Biochemist: The target is a CENP-V/GFA domain-containing protein from Xylariales, and the binder is an 86-residue minibinder.

Target: MSVRTASCLCGSIKVEIRGDPFMKNLCHCSSCQKFTGAIFGSLAVYKSEQVTYMESEPSVLKTYIDTTPESGDVLKRSFCGKCGSPVKTQRGSTPENVVLPTGIIDGDKTAFKPQAEFFCRGKTDWVGNIENTKAFDTLPPSYPAV

Starting binder: GQPIPPSNSEEYAKMFEEFMEEMEENYLEQKRLLAREKIEARRAAEGKTKEAEIQKEVQAVVEKEEKKVARKKRERHRERRALLRQ

What does the site look like?

Structural biologist: The binder's first helix lies across the target's hydrophobic strand residues F22, M23, F118 and F136, and reaches its polar R18, D20, K47 and E49. All structures and binding outcomes here are computed, not measured.

Biochemist: Binder E18 grazes target K134, and binder E37 forms a salt bridge with target R18. Is E18->D with E37->Y likely to harm binding?

Structural biologist: Yes, likely very harmful. The mutant has no reliable predicted pose. Losing the salt bridge may matter, but the two swaps cannot be separated.

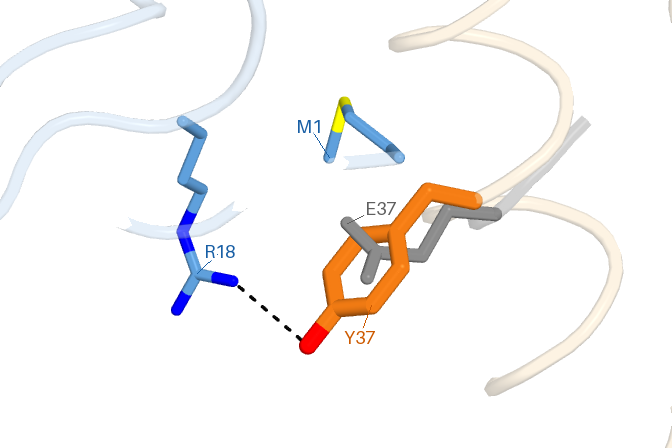
E37->Y near target M1 and R18, with the old side chain gray, the new one orange and target residues blue. In every panel, a dashed line is a polar contact in that particular model; the discussion ignores those that don't recur across predictions.

Biochemist: Binder M15 rests on target K134 and F136. If I introduce M15->Y with E18->Y, does binding go down?

Structural biologist: Yes, predicted binding drops sharply. Both tyrosines touch target K134, and Y15 also meets target F136 and hydrogen-bonds to the target's A135 backbone. However, binder F16 loses target F136 and binder L33 loses target M1, so the rings may shift the helix.

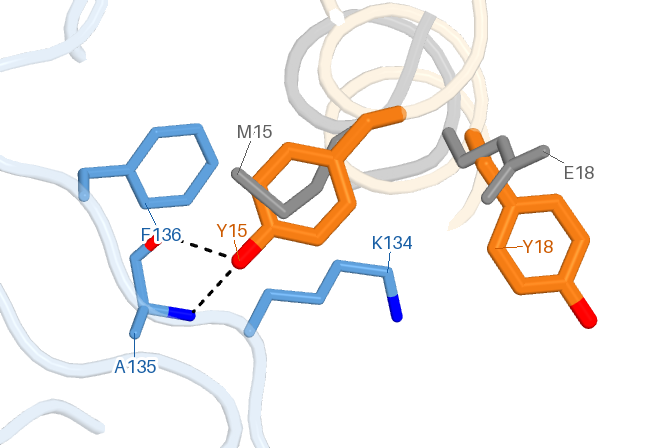
M15->Y and E18->Y beside target K134, A135 and F136.

Biochemist: The binder's M23 sits against the target's F22 and M23. Does the M23->V mutant lose affinity?

Structural biologist: No, it gains predicted affinity and becomes the current lead. Valine keeps both partners, while binder F19 trades target F136 for Q115. A shorter, less flexible hydrophobic side chain may settle onto this patch more easily.

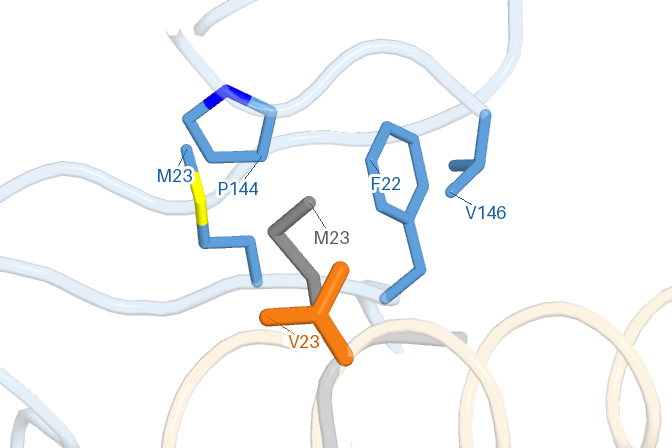
M23->V among target F22, M23, P144 and V146.

Biochemist: In that lead, binder E18 and E22 skim target K134, and E22 also skims target Q115. What does E18->Y with E22->K do to affinity?

Structural biologist: It lowers predicted affinity greatly, leaving no dependable pose. Removing two negative charges and adding a positive one beside a target lysine is plausibly unfavorable.

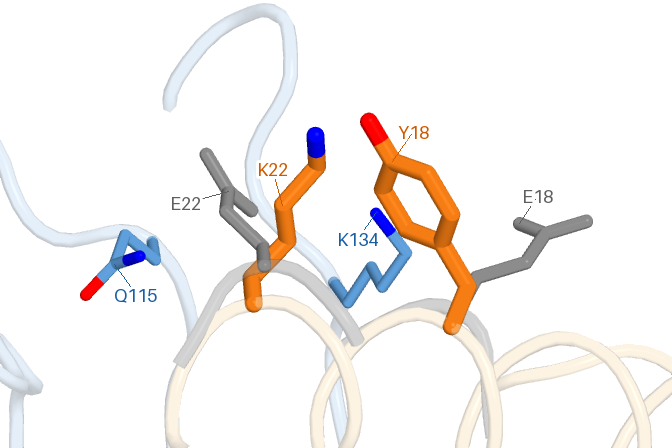
E22->K and E18->Y, overlaid on the earlier pose, near target Q115 and K134.

Biochemist: Binder F16 lies against target F136 and P140. After F16->T, does the binder attach better?

Structural biologist: No, about as before in the prediction, so the swap is not kept. Threonine touches target P141, while binder F19 picks up target F136 and P140. Neighbors may compensate for the missing ring.

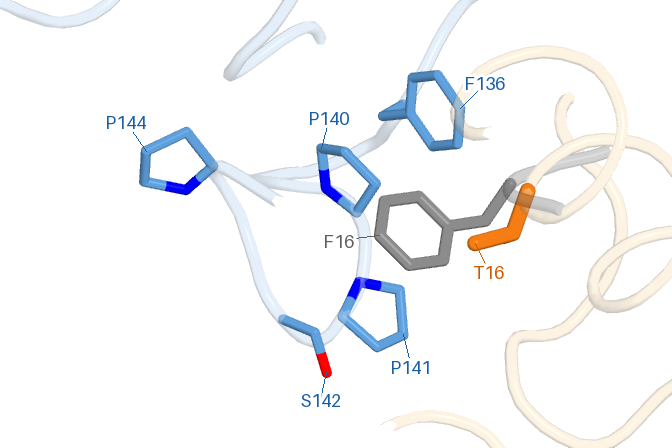
F16->T near target F136, P140 and P141.

Biochemist: Binder Q30 hydrogen-bonds to the backbone of target D20, and binder E37 now only brushes target M1 and R18. Is Q30->K with E37->D likely to hurt?

Structural biologist: Yes, a large loss is predicted, with no convincing pose. Lysine may not reproduce the amide's hydrogen bond, and aspartate has less reach than glutamate.

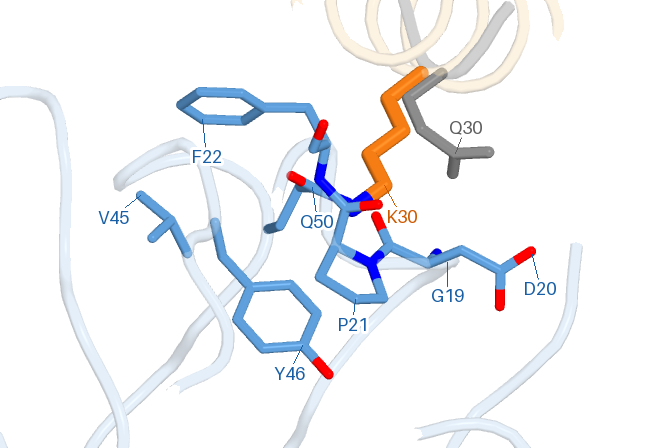
Q30->K, overlaid on the earlier pose, near target D20, F22 and Q50.

Biochemist: Binder Y12 leans on target F136. If I pair Y12->F with Q30->N, at that same backbone contact, does binding fall?

Structural biologist: Yes, computed binding falls steeply, and the placement is uncertain. Asparagine may be too short to reach the backbone, though the missing tyrosine hydroxyl could also matter.

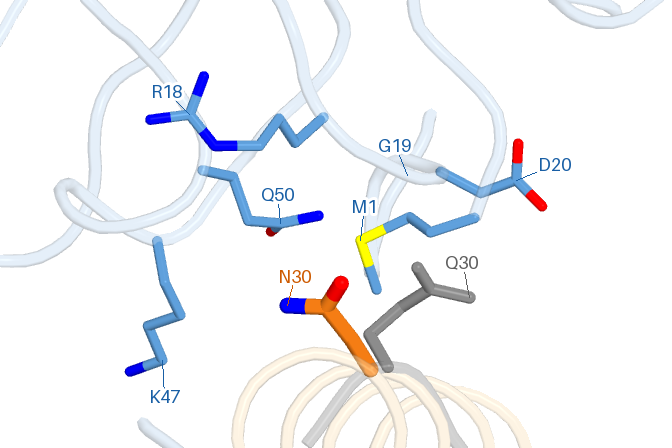
Q30->N, overlaid on the earlier pose, near target D20, K47 and Q50.

Biochemist: R76, on the binder's second helix, grazes target S142. Does R76->Q with E37->K, near target R18, cost affinity?

Structural biologist: Yes, much of the predicted affinity is lost, and no trustworthy pose emerges. Repulsion between lysine and the target's arginine is plausible, but neither swap is isolated.

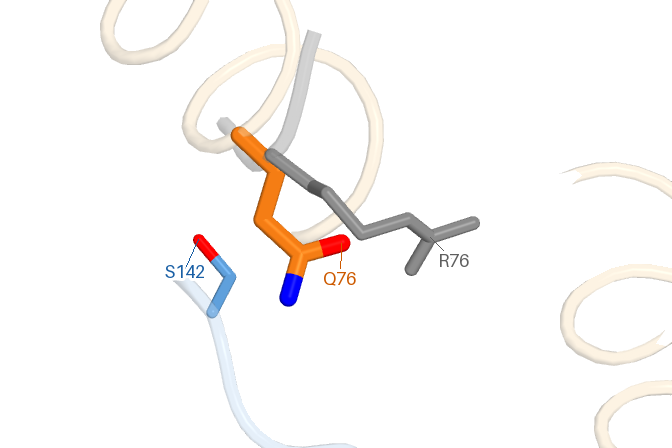
R76->Q, overlaid on the earlier pose, beside target S142.

Biochemist: Binder M20 rests on target P144. What does M20->E do to affinity?

Structural biologist: It lowers predicted affinity. Glutamate still touches that proline, and neighbors even gain contacts. Placing a charge against a nonpolar ring probably costs more than those contacts return.

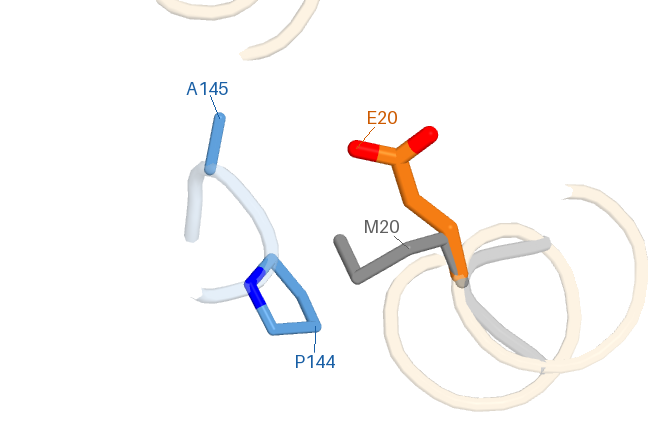
M20->E beside target P144 and A145.

Biochemist: G1, in the binder's opening loop, just reaches target N129. Does G1->D make it attach better?

Structural biologist: No, it is predicted to attach less well, although aspartate hydrogen-bonds to that asparagine. The contacts do not explain the loss.

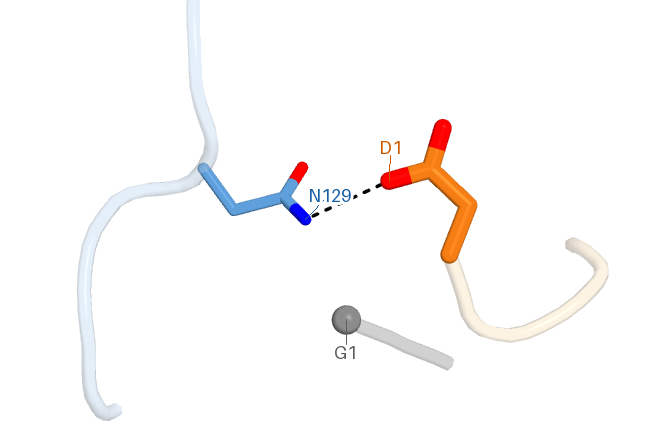
G1->D beside target N129, with the old binder overlaid on the new pose.

Biochemist: K72, on the binder's second helix, skims target A145 and V146. Is K72->R with E18->K, beside target K134, likely to be harmful?

Structural biologist: Yes, severely so in the prediction, which yields no reliable pose. Arginine preserves the charge, so the reversal near the target's lysine is the likelier cause, though unproven.

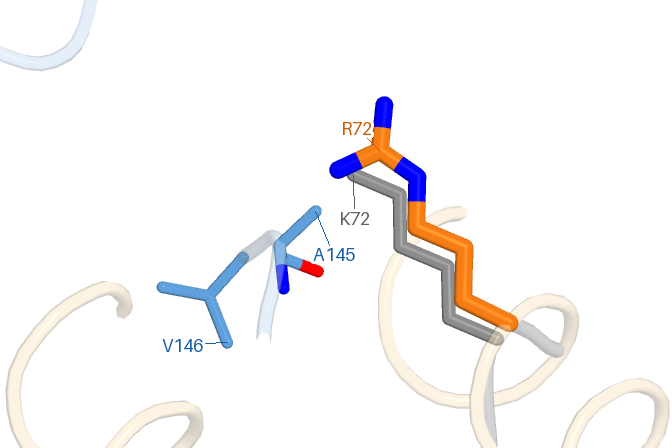
K72->R, overlaid on the earlier pose, near target A145 and V146.

Biochemist: Binder L33 sits against target M1. If I introduce L33->Q, does binding go down?

Structural biologist: Yes, modelled binding drops a long way. Glutamine makes no lasting contact, and binder L34 loses target E49. A polar side chain may anchor this end of the helix poorly.

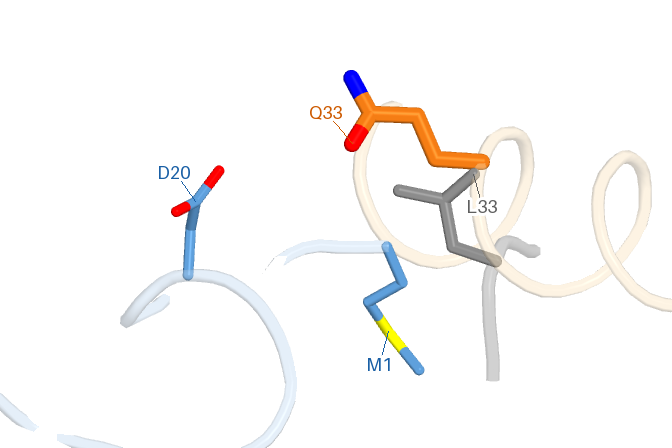
L33->Q near target M1 and D20.

Biochemist: Binder L34 contacts target M1, E49 and Q50, while binder E79 brushes target S142. Does the mutant with L34->F and E79->S lose affinity?

Structural biologist: No, predicted affinity is preserved, and the current lead stays. Phenylalanine keeps those partners and adds target R18, while serine has no steady partner. Binder L33 loses target M1, so that contact seems dispensable here, perhaps because the larger ring compensates.

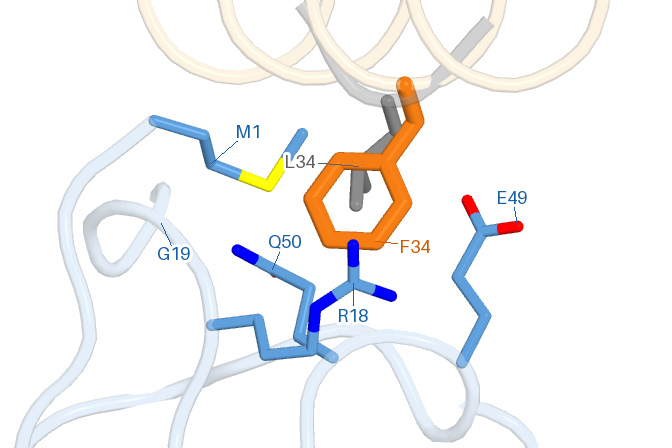
L34->F among target M1, R18, E49 and Q50.

Biochemist: Binder Y27 lies across target F22, K47 and V146. What does Y27->I do together with E22->Q, near target Q115 and K134?

Structural biologist: The pair lowers expected affinity greatly, and the pose becomes uncertain. Isoleucine may not span the surface the ring covers, and the lost negative charge could contribute.

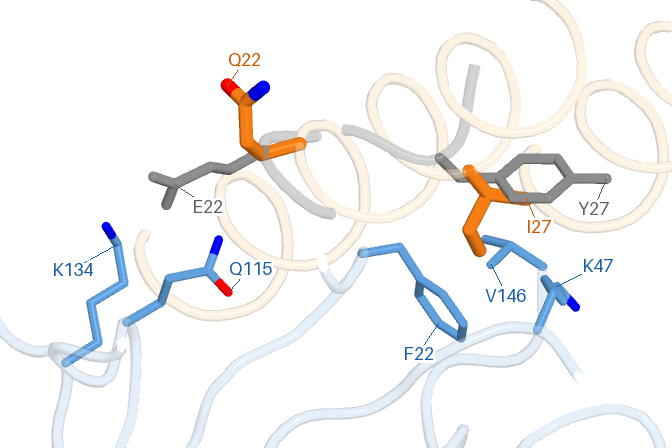
Y27->I and E22->Q, overlaid on the earlier pose, near target F22, K47, Q115 and K134.

Biochemist: Take that same tyrosine and the leucine on target M1. After Y27->F with L33->M, does the binder attach better?

Structural biologist: No, less well in the prediction. Both residues keep their partners, so the contacts offer no explanation. The tyrosine's hydroxyl or the leucine's shape may matter.

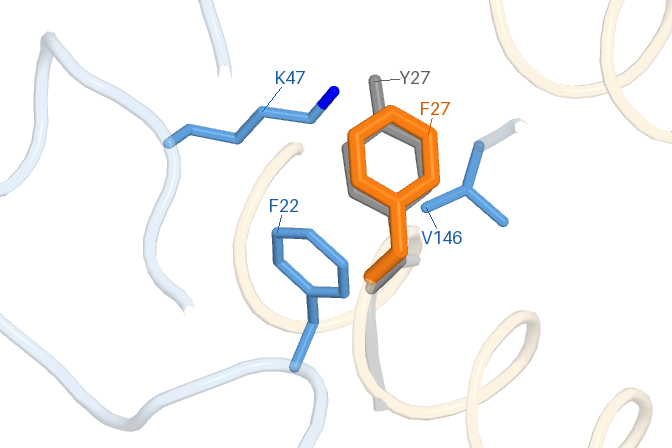
Y27->F against target F22, K47 and V146.

Biochemist: Binder K31 forms a salt bridge with target E49, and R80, on the binder's second helix, has no steady partner. Is K31->A with R80->M likely to harm binding?

Structural biologist: No, it is predicted to help, and this mutant becomes the current lead. Alanine meets target K47, and methionine meets target P141. Binder Y27 gains a hydrogen bond to target K47, and binder Q30 gains one to target Q50. Alanine may let the helix settle while methionine adds a nonpolar anchor, but neither earns the credit alone.

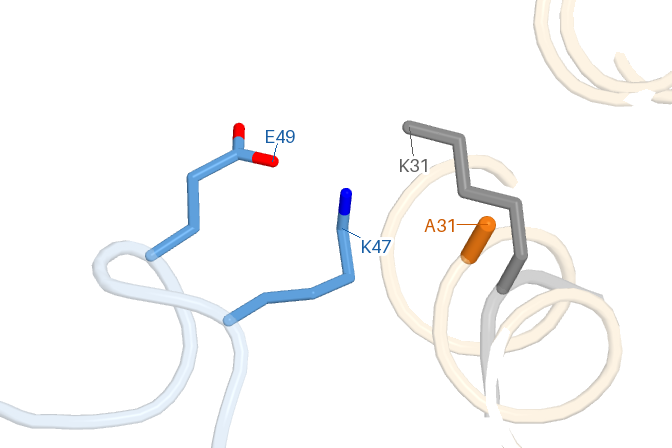
K31->A beside target K47 and E49.

Biochemist: Which design ranks best overall?

Structural biologist: The one carrying M23->V, K31->A and R80->M. Its interface is confidently modelled, and its predicted binding is far better than the starting binder's.

Final binder: GQPIPPSNSEEYAKMFEEFMEEVEENYLEQARLLAREKIEARRAAEGKTKEAEIQKEVQAVVEKEEKKVARKKRERHREMRALLRQ

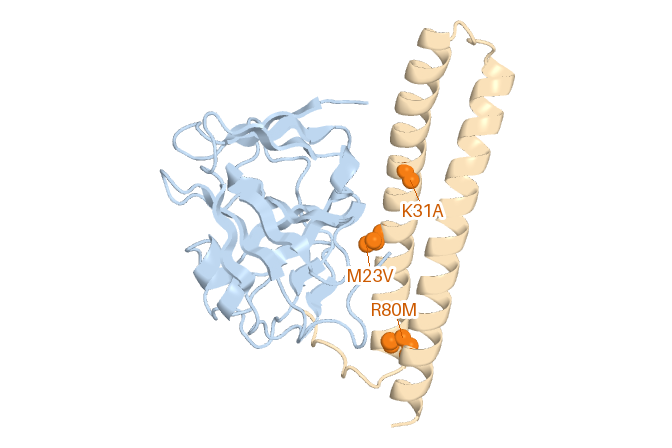
The final complex, with the target pale blue, the binder pale orange and side chains that differ from the start as orange spheres.

Biochemist: So what does this target want from a binder?

Structural biologist: The predictions favor a hydrophobic face. Binder I4, Y12, M15 and F16 gather around target F136, binder F19 covers target M23 and F118, and compact V23 and aromatic Y27 of the binder meet target F22. They also favor nonpolar binder residues at the edges: M20 and M80 on target prolines, and L33 on target M1. Binder position 16 tolerates threonine, and 34 accepts phenylalanine, at least alongside E79->S.

For polar contacts, they favor keeping binder Q30 on the target's D20 backbone, binder E18 and E22 near target K134 and Q115, and binder E37 near target R18, although that evidence comes from paired swaps. Binder position 31 can be small. They disfavor glutamate at 20, glutamine at 33, tyrosines at both 15 and 18, and combinations that put lysine beside the target's positive charges.